A binder for this site on isoform 2 of acireductone dioxygenase had to deal with two kinds of chemistry. An exposed strand edge offered backbone hydrogen bonds among hydrophobic side chains, while the helix beside it placed positive and negative charges close together. All structures and binding effects described here were computed, not measured.

Target sequence: MSVKSSKLMFLCHGSSRSLHSGSLTSCNTGVCCSLDADKYENDPELEKIRRERNYSWMDIITICKDKLPNYEEKIKMFYEEHLHLDDEIRYILDGSGYFDVRDKEDQWIRIFMEKGDMVTLPAGIYHRFTVDEKNYTKAMRLFVGEPVWTAYNRPADHFEARGQYVKFLAQTA

Starting minibinder, 77 residues: GVEASVEVREDPDGEPWLRFRIIETEGGEEIREFNVPPSDRSDLTLEELEARAAELAEEMRSMSAEEILALIRSLMQ

Predicted structure:
Amino acid sequence: MSVKSSKLMFLCHGSSRSLHSGSLTSCNTGVCCSLDADKYENDPELEKIRRERNYSWMDIITICKDKLPNYEEKIKMFYEEHLHLDDEIRYILDGSGYFDVRDKEDQWIRIFMEKGDMVTLPAGIYHRFTVDEKNYTKAMRLFVGEPVWTAYNRPADHFEARGQYVKFLAQTA
Amino acid sequence: GVEASVEVREDPDGEPWLRFRIIETEGGEEIREFNVPPSDRSDLTLEELEARAAELAEEMRSMSAEEILALIRSLMQ
């Protein structure tokens, strides 16, 4: 009975089918993986998550050609392998997309995210984002306090957050 | 334009808190939301907090999004 850290609990392995809580699942990776996105403006389940995890900040980004300024440039930037110094929390409100993350053996895992799915990528994990064939993702971005969205392209191994993440992986093997 | 609101929220077992929302509609809808907990100033009743929220809402009517963010930051001090 020792799920050591919830940070890895947000990795999805494919379809949106949930078979297990508290560890890796298909599209639901632990803490709260599936919500009713049509309710996002007034959703008690979302409020509970935000309260429990101190996600005091929220904004909404719509990734599509006619709504995201500099779309082509930004799509390329999102697909560059990078890390952040804070957790990345994304809740898909509409559309879909892929989050690719590096596993313990430094191999890509592709996570399919669709409407209703929420993912947390731990600070220091190398990852990237891309749209699927629909080229449309509407996502809520959550943050503890005022956000810092800075991405550091790989190699970025010198950051403390990276070292803490690697140490965490070694401890939860 | 810029539309802004502030709302008093209440947790089941916690102190009331403020939710700020900023909506900008230039070329698309941009929504930002920030929850400000009941910090050091502590002992406001629900009625006092609602009165404070109404004052803040009125002040924000003439503010830009950046001015509103600065106001929110000052409340986090």

In the starting model, the binder's third strand paired with the target's strand, with backbone hydrogen bonds from binder Glu33 and Asn35 to target Met58 and Ser56, respectively. Binder Phe34 rested against target Ser56, Trp57, Gly145 and Glu146. Salt bridges linked binder Arg9 and Arg19 to target Glu47, Asp11 to target Arg51, Glu33 to target Arg50, and Arg73 to target Glu146.

Each design was made from, and compared with, the best sequence so far, called the parent sequence. Residues belong to the binder unless marked as the target's.

## Design 1: Ile31His

With Ile31His, the binder was predicted to bind about as strongly as the parent sequence. Ile31, on the third strand, had only grazed the target. Histidine settled against target Met58 and Ile60 and made a backbone hydrogen bond to the latter. Arg9 meanwhile lost its salt bridge, which may have offset that gain. The substitution was not kept.

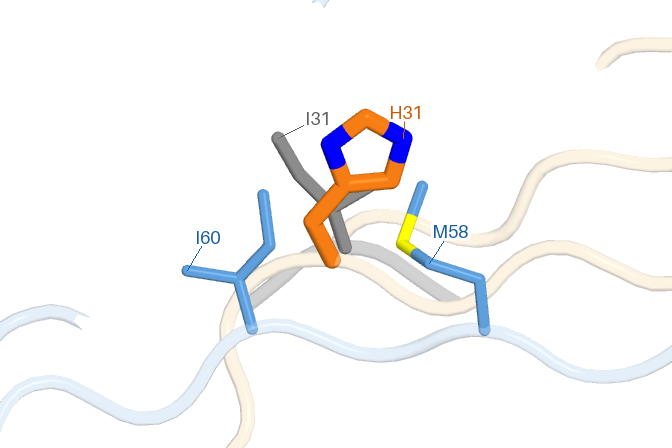
Ile31His, with the old side chain in gray, the new one in orange, and target Met58 and Ile60 in blue. Only one of the repeated predictions is pictured each time, with dashes for its possible hydrogen bonds; only those that persist from model to model count as bonds in the text.

## Design 2: Glu7Ser + Glu10Val + Arg19Tyr + Asn35Ala

The binder carrying Glu7Ser + Glu10Val + Arg19Tyr + Asn35Ala was predicted to underperform the parent sequence. Positions 7 and 10 made no lasting target contact before or after, and Ala35 preserved the backbone bond to target Ser56. On the second strand, Tyr19 replaced a salt bridge to target Glu47 with a hydrogen bond and packing. Losing that charge pair was a plausible cause, though not one isolated here.

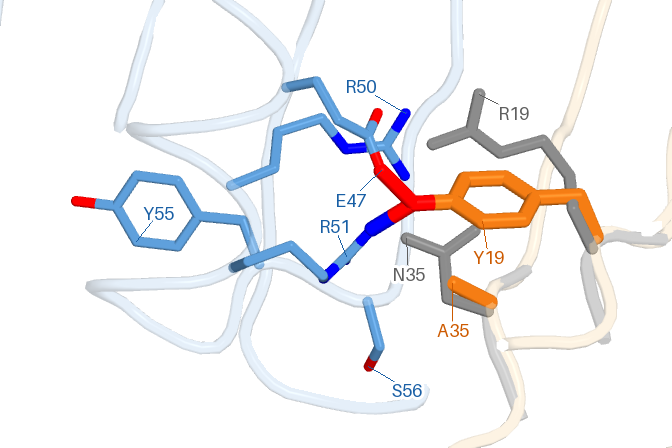
Arg19Tyr + Asn35Ala near target Glu47, Arg50, Arg51, Tyr55 and Ser56.

## Design 3: Arg19Tyr

The affinity of the Arg19Tyr variant was estimated to be far lower than that of the parent sequence. It could not be placed reliably on the target, so its contacts were unknown. The result suggested that target Glu47 needed a positive partner here, despite the nearby positive charge of target Arg50. Why the same substitution cost less in design 2 was unclear.

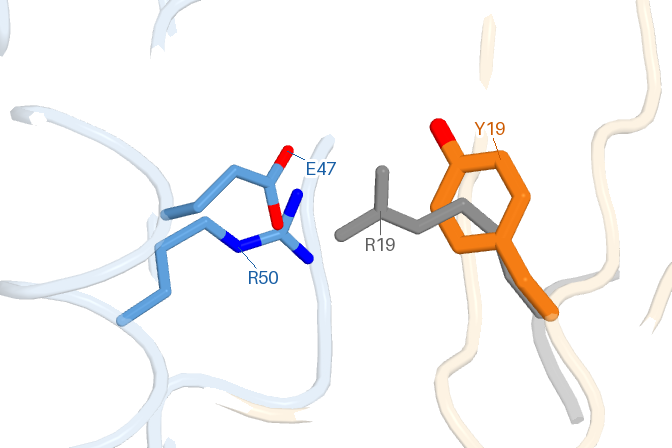
Arg19Tyr laid onto the parent sequence's pose, beside target Glu47 and Arg50.

## Design 4: Ile31Trp + Glu33Ile

For Ile31Trp + Glu33Ile, predicted binding was sharply down. No dependable model of the complex emerged. Isoleucine could not reproduce the salt bridge from Glu33 to target Arg50, and tryptophan may have been too bulky for the strand edge, but the two effects could not be separated.

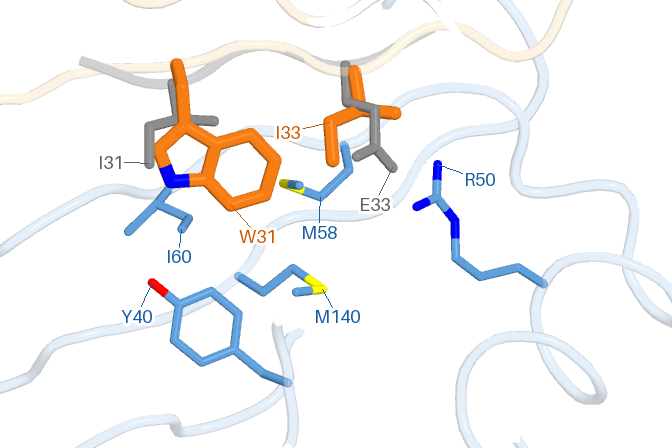
Ile31Trp + Glu33Ile superimposed on the parent sequence's pose, with target Tyr40, Arg50, Met58, Ile60 and Met140.

## Design 5: Asp11Met + Glu33Leu

With Asp11Met + Glu33Leu, the binder was expected to bind much more weakly than the parent sequence. Its position on the target was uncertain. Both acids had paired with arginines on the target helix, so hydrophobic replacements probably left those charges without partners.

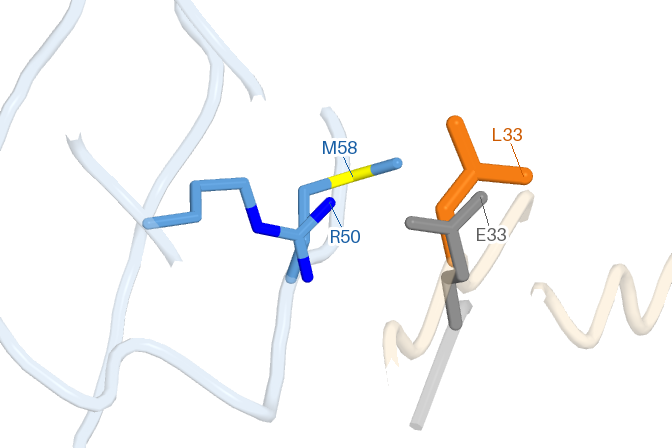
Glu33Leu with target Arg50 and Met58.

## Design 6: Asp11Pro + Glu33Pro

The Asp11Pro + Glu33Pro binder fell far short of the parent sequence in the predictions. It lacked the same two acids and had no trustworthy bound arrangement. Proline also has no backbone amide hydrogen and fits poorly in strands, so it may have disrupted pairing with target Met58.

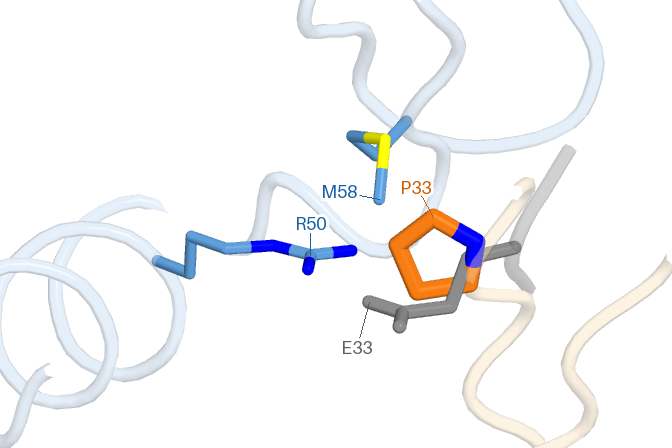
Glu33Pro overlaid on the parent sequence's pose, next to target Arg50 and Met58.

## Design 7: Arg73His

The Arg73His variant's estimated affinity was lower than that of the parent sequence. From the second helix, Arg73 had formed a salt bridge with target Glu146. Histidine still touched and hydrogen bonded to that glutamate but, being shorter and mostly neutral, was probably a poorer partner. Arg9 also lost its salt bridge, and Phe34 lost contact with target Ser56 and Gly145.

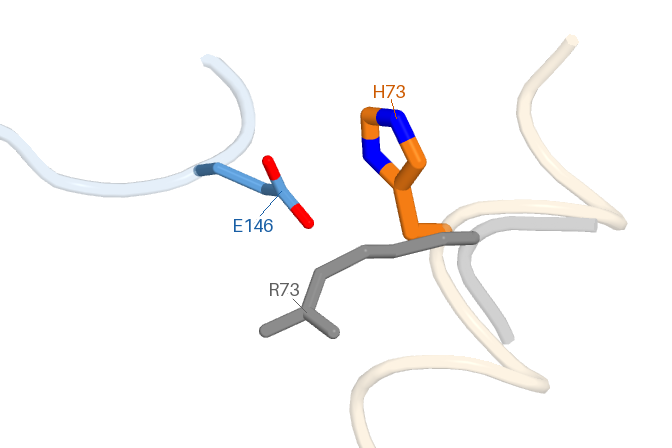
Arg73His beside target Glu146.

## Design 8: Ile31Arg + Asn35Asp

For Ile31Arg + Asn35Asp, computed binding was up. Unlike the loosely engaged isoleucine, Arg31 formed a salt bridge with target Glu41 and lay against target Ile60, bonding to its backbone. Asp35 kept the backbone bond to target Ser56 and added salt bridges to target Arg50 and Arg51, which neutral asparagine could not make. Either end of the strand could have supplied the gain. Both substitutions were carried forward as the new parent sequence.

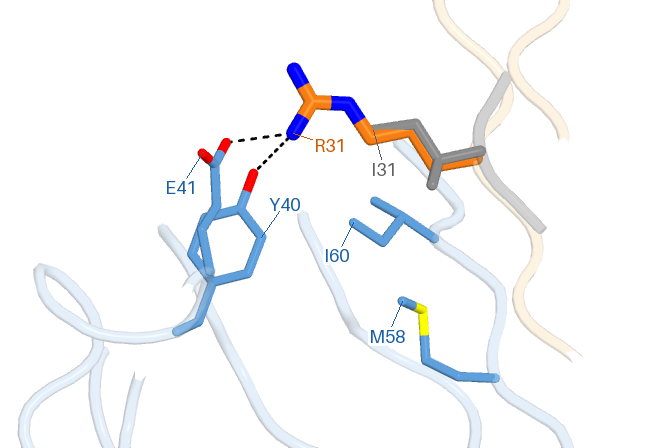
Ile31Arg among target Tyr40, Glu41, Met58 and Ile60.

## Design 9: Arg9Phe + Glu10Lys

With Arg9Phe + Glu10Lys, the binder was modelled as binding about as strongly as the parent sequence. On the first strand, position 9 exchanged its salt bridge to target Glu47 for packing against target Arg51, while position 10 remained out of steady contact. The parent sequence stayed unchanged.

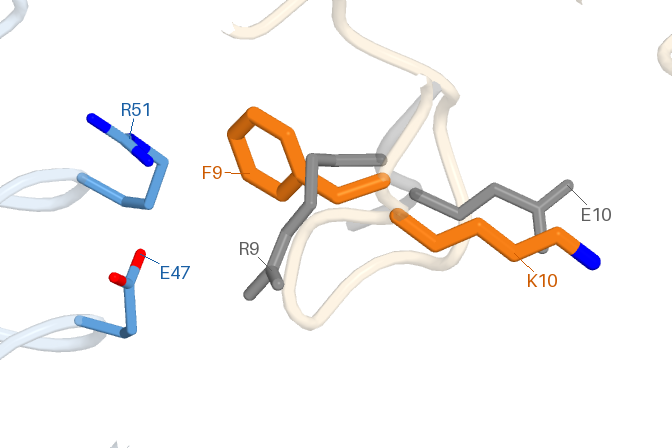
Arg9Phe + Glu10Lys with target Glu47 and Arg51.

## Design 10: Arg9Phe

The binder with Arg9Phe alone was predicted to perform like the parent sequence. Phe9 again leaned on target Arg51, as aromatic rings often do with arginine. The lost salt bridge appeared dispensable, perhaps because Arg19 still paired with target Glu47. This design was not adopted.

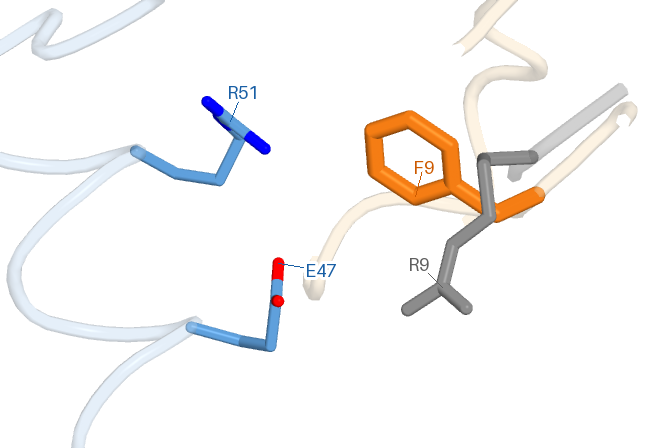
Arg9Phe near target Glu47 and Arg51.

## Design 11: Asp11Glu + Arg19Lys

The affinity of the Asp11Glu + Arg19Lys variant was estimated to be far below that of the parent sequence. Glu11 made a salt bridge to target Arg51, which Asp11 had only brushed in this parent sequence, and Lys19 retained the bridge to target Glu47. Apart from Asp35 coming near the like-charged target Glu47, the contacts did little to explain the drop. Arginine's reach and flat, multiply hydrogen-bonding head may have mattered at position 19, but neither substitution was tested alone.

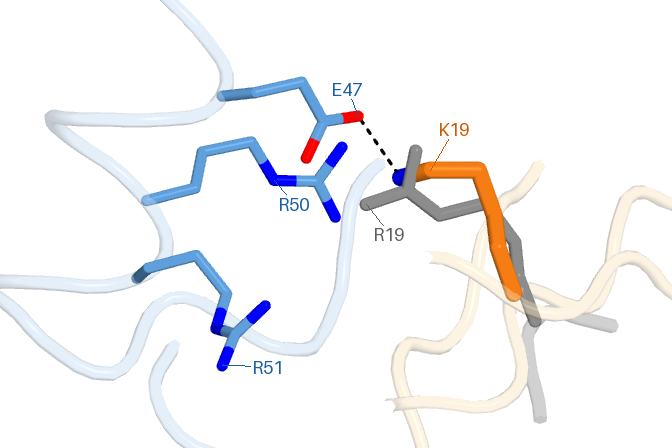
Arg19Lys with target Glu47, Arg50 and Arg51.

## Design 12: Glu33Ile

For Glu33Ile alone, predicted binding fell steeply. The model gave no reliable placement. Glu33 had combined a salt bridge to target Arg50 with packing and backbone pairing at target Met58. Since isoleucine generally suits strands, the missing carboxylate was the likely cause, consistent with every earlier replacement at this position.

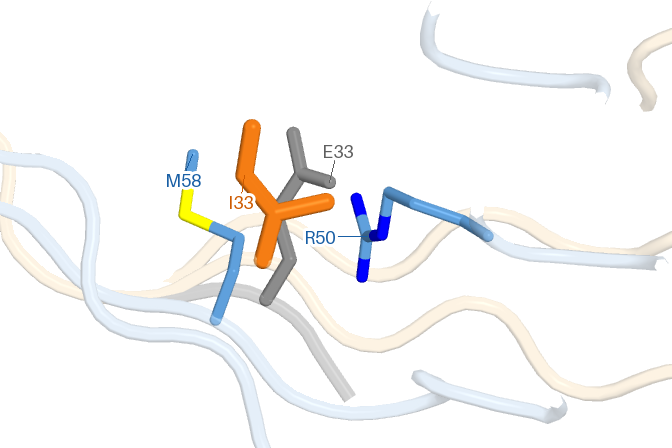
Glu33Ile beside target Arg50 and Met58.

## Design 13: Arg9Phe + Glu10Lys + Asp11Arg + Pro38Leu

With Arg9Phe + Glu10Lys + Asp11Arg + Pro38Leu, the binder was predicted to bind more strongly than the parent sequence. Arg11 packed against target Arg51 despite their shared charge, where aspartate had made only glancing contact. Pro12 joined it there, while Trp17 lost that contact. Phe9 gave up the bridge to target Glu47 and, like Lys10 and the loop residue Leu38, had no persistent partner.

The first two substitutions had been neutral in design 9, which pointed to Asp11Arg, Pro38Leu or the combination. All four entered the parent sequence.

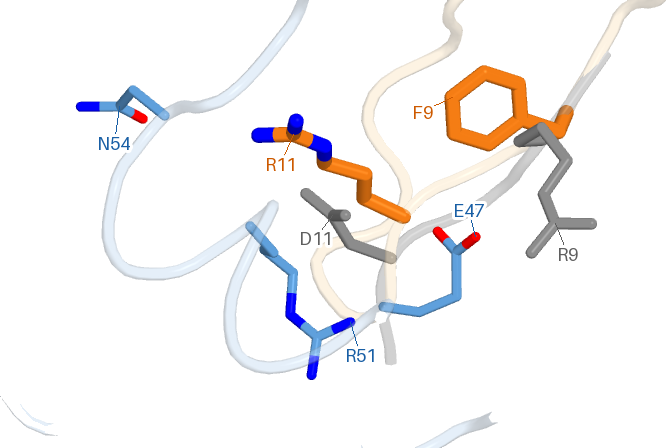
Arg9Phe + Asp11Arg with target Glu47, Arg51 and Asn54.

## Design 14: Asp40Ala + Met60Val

The Asp40Ala + Met60Val binder was expected to perform much like the parent sequence. Neither loop position 40 nor position 60 in the first helix engaged the target steadily, before or after. Elsewhere, Arg11 traded its packing for hydrogen bonds to target Asn54 and the backbone of target Arg51. The substitutions were not retained.

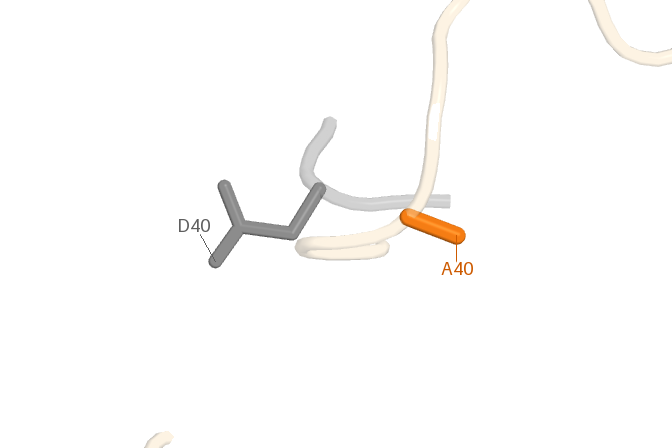
Asp40Ala, with no target residue near enough to be drawn.

## Design 15: Arg11Asp + Glu30Ser + Arg31Ile + Arg73Leu

The Arg11Asp + Glu30Ser + Arg31Ile + Arg73Leu variant had a lower estimated affinity than the parent sequence. Asp11 still touched target Arg51, and Ser30 removed a negative charge near target Asp59. However, returning to Ile31 forfeited both the salt bridge to target Glu41 and the backbone bond to target Ile60, and Leu73 met target Glu146 without a complementary charge. These losses probably outweighed any relief of repulsion, though their separate costs were unknown.

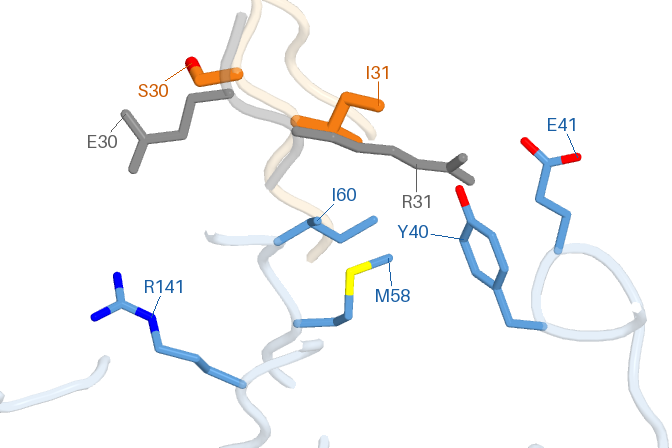
Glu30Ser + Arg31Ile with target Tyr40, Glu41, Met58, Ile60 and Arg141.

## Design 16: Arg31Leu

For Arg31Leu, predicted binding rose above that of the parent sequence. Leucine lost the salt bridge to target Glu41 but preserved the packing against target Met58 and Ile60 and the backbone bond to the latter. It may have matched this hydrophobic patch better than the more polar arginine or histidine, while fitting where isoleucine, which branches closer to the backbone, had not. The substitution was kept.

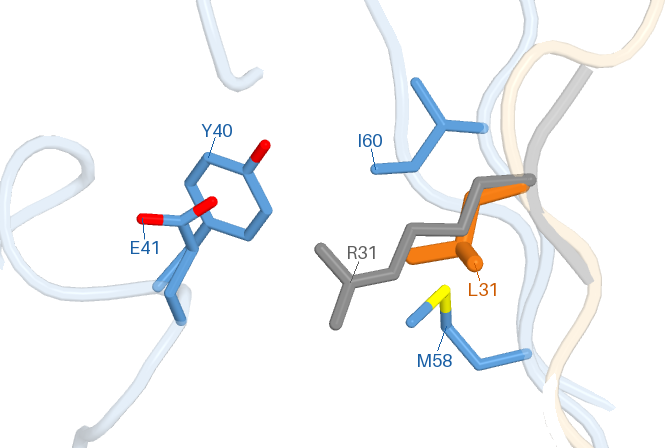
Arg31Leu among target Tyr40, Glu41, Met58 and Ile60.

## The resulting binder

Design 16 was the best overall, with a confidently modelled interface and far better predicted binding than the starting sequence. It carried Arg9Phe + Glu10Lys + Asp11Arg + Ile31Leu + Asn35Asp + Pro38Leu.

Final sequence: GVEASVEVFKRPDGEPWLRFRIIETEGGEELREFDVPLSDRSDLTLEELEARAAELAEEMRSMSAEEILALIRSLMQ

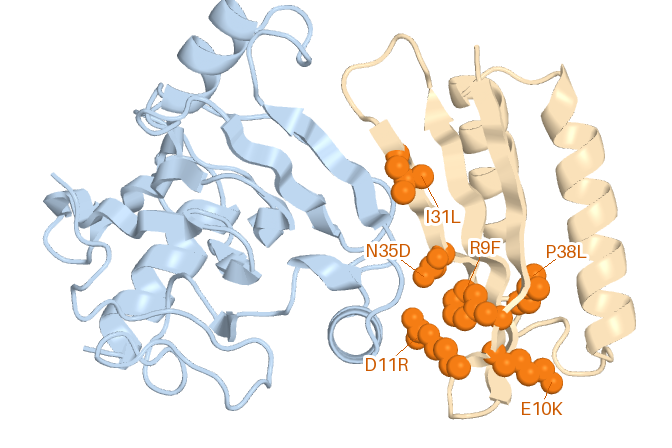
The whole final complex, with the target in pale blue, the binder in pale orange and side chains that differ from the start as orange spheres.

## What the predictions favored

The predictions favored a binder strand, spanning positions 30 to 35, paired with the backbone of target Ser56, Met58 and Ile60. Along it they preferred leucine at 31 for the hydrophobic patch and glutamate at 33 for target Arg50. Phe34, never varied, covered target Trp57 and its surroundings. Aspartate at 35, also facing target Arg50, and arginine at 11, against target Arg51, belonged to improved designs but were never tested alone. Flanking the strand, arginines were favored at 19 for target Glu47 and at 73 for target Glu146.

Positions 9, 10, 40 and 60 tolerated change with little predicted effect. The predictions argued against nonpolar residues at 33, tyrosine at 19 and loss of the charge at 73. They also cautioned against assuming that charge-preserving substitutions, such as Asp11Glu + Arg19Lys, would be harmless opposite the target's charged helix.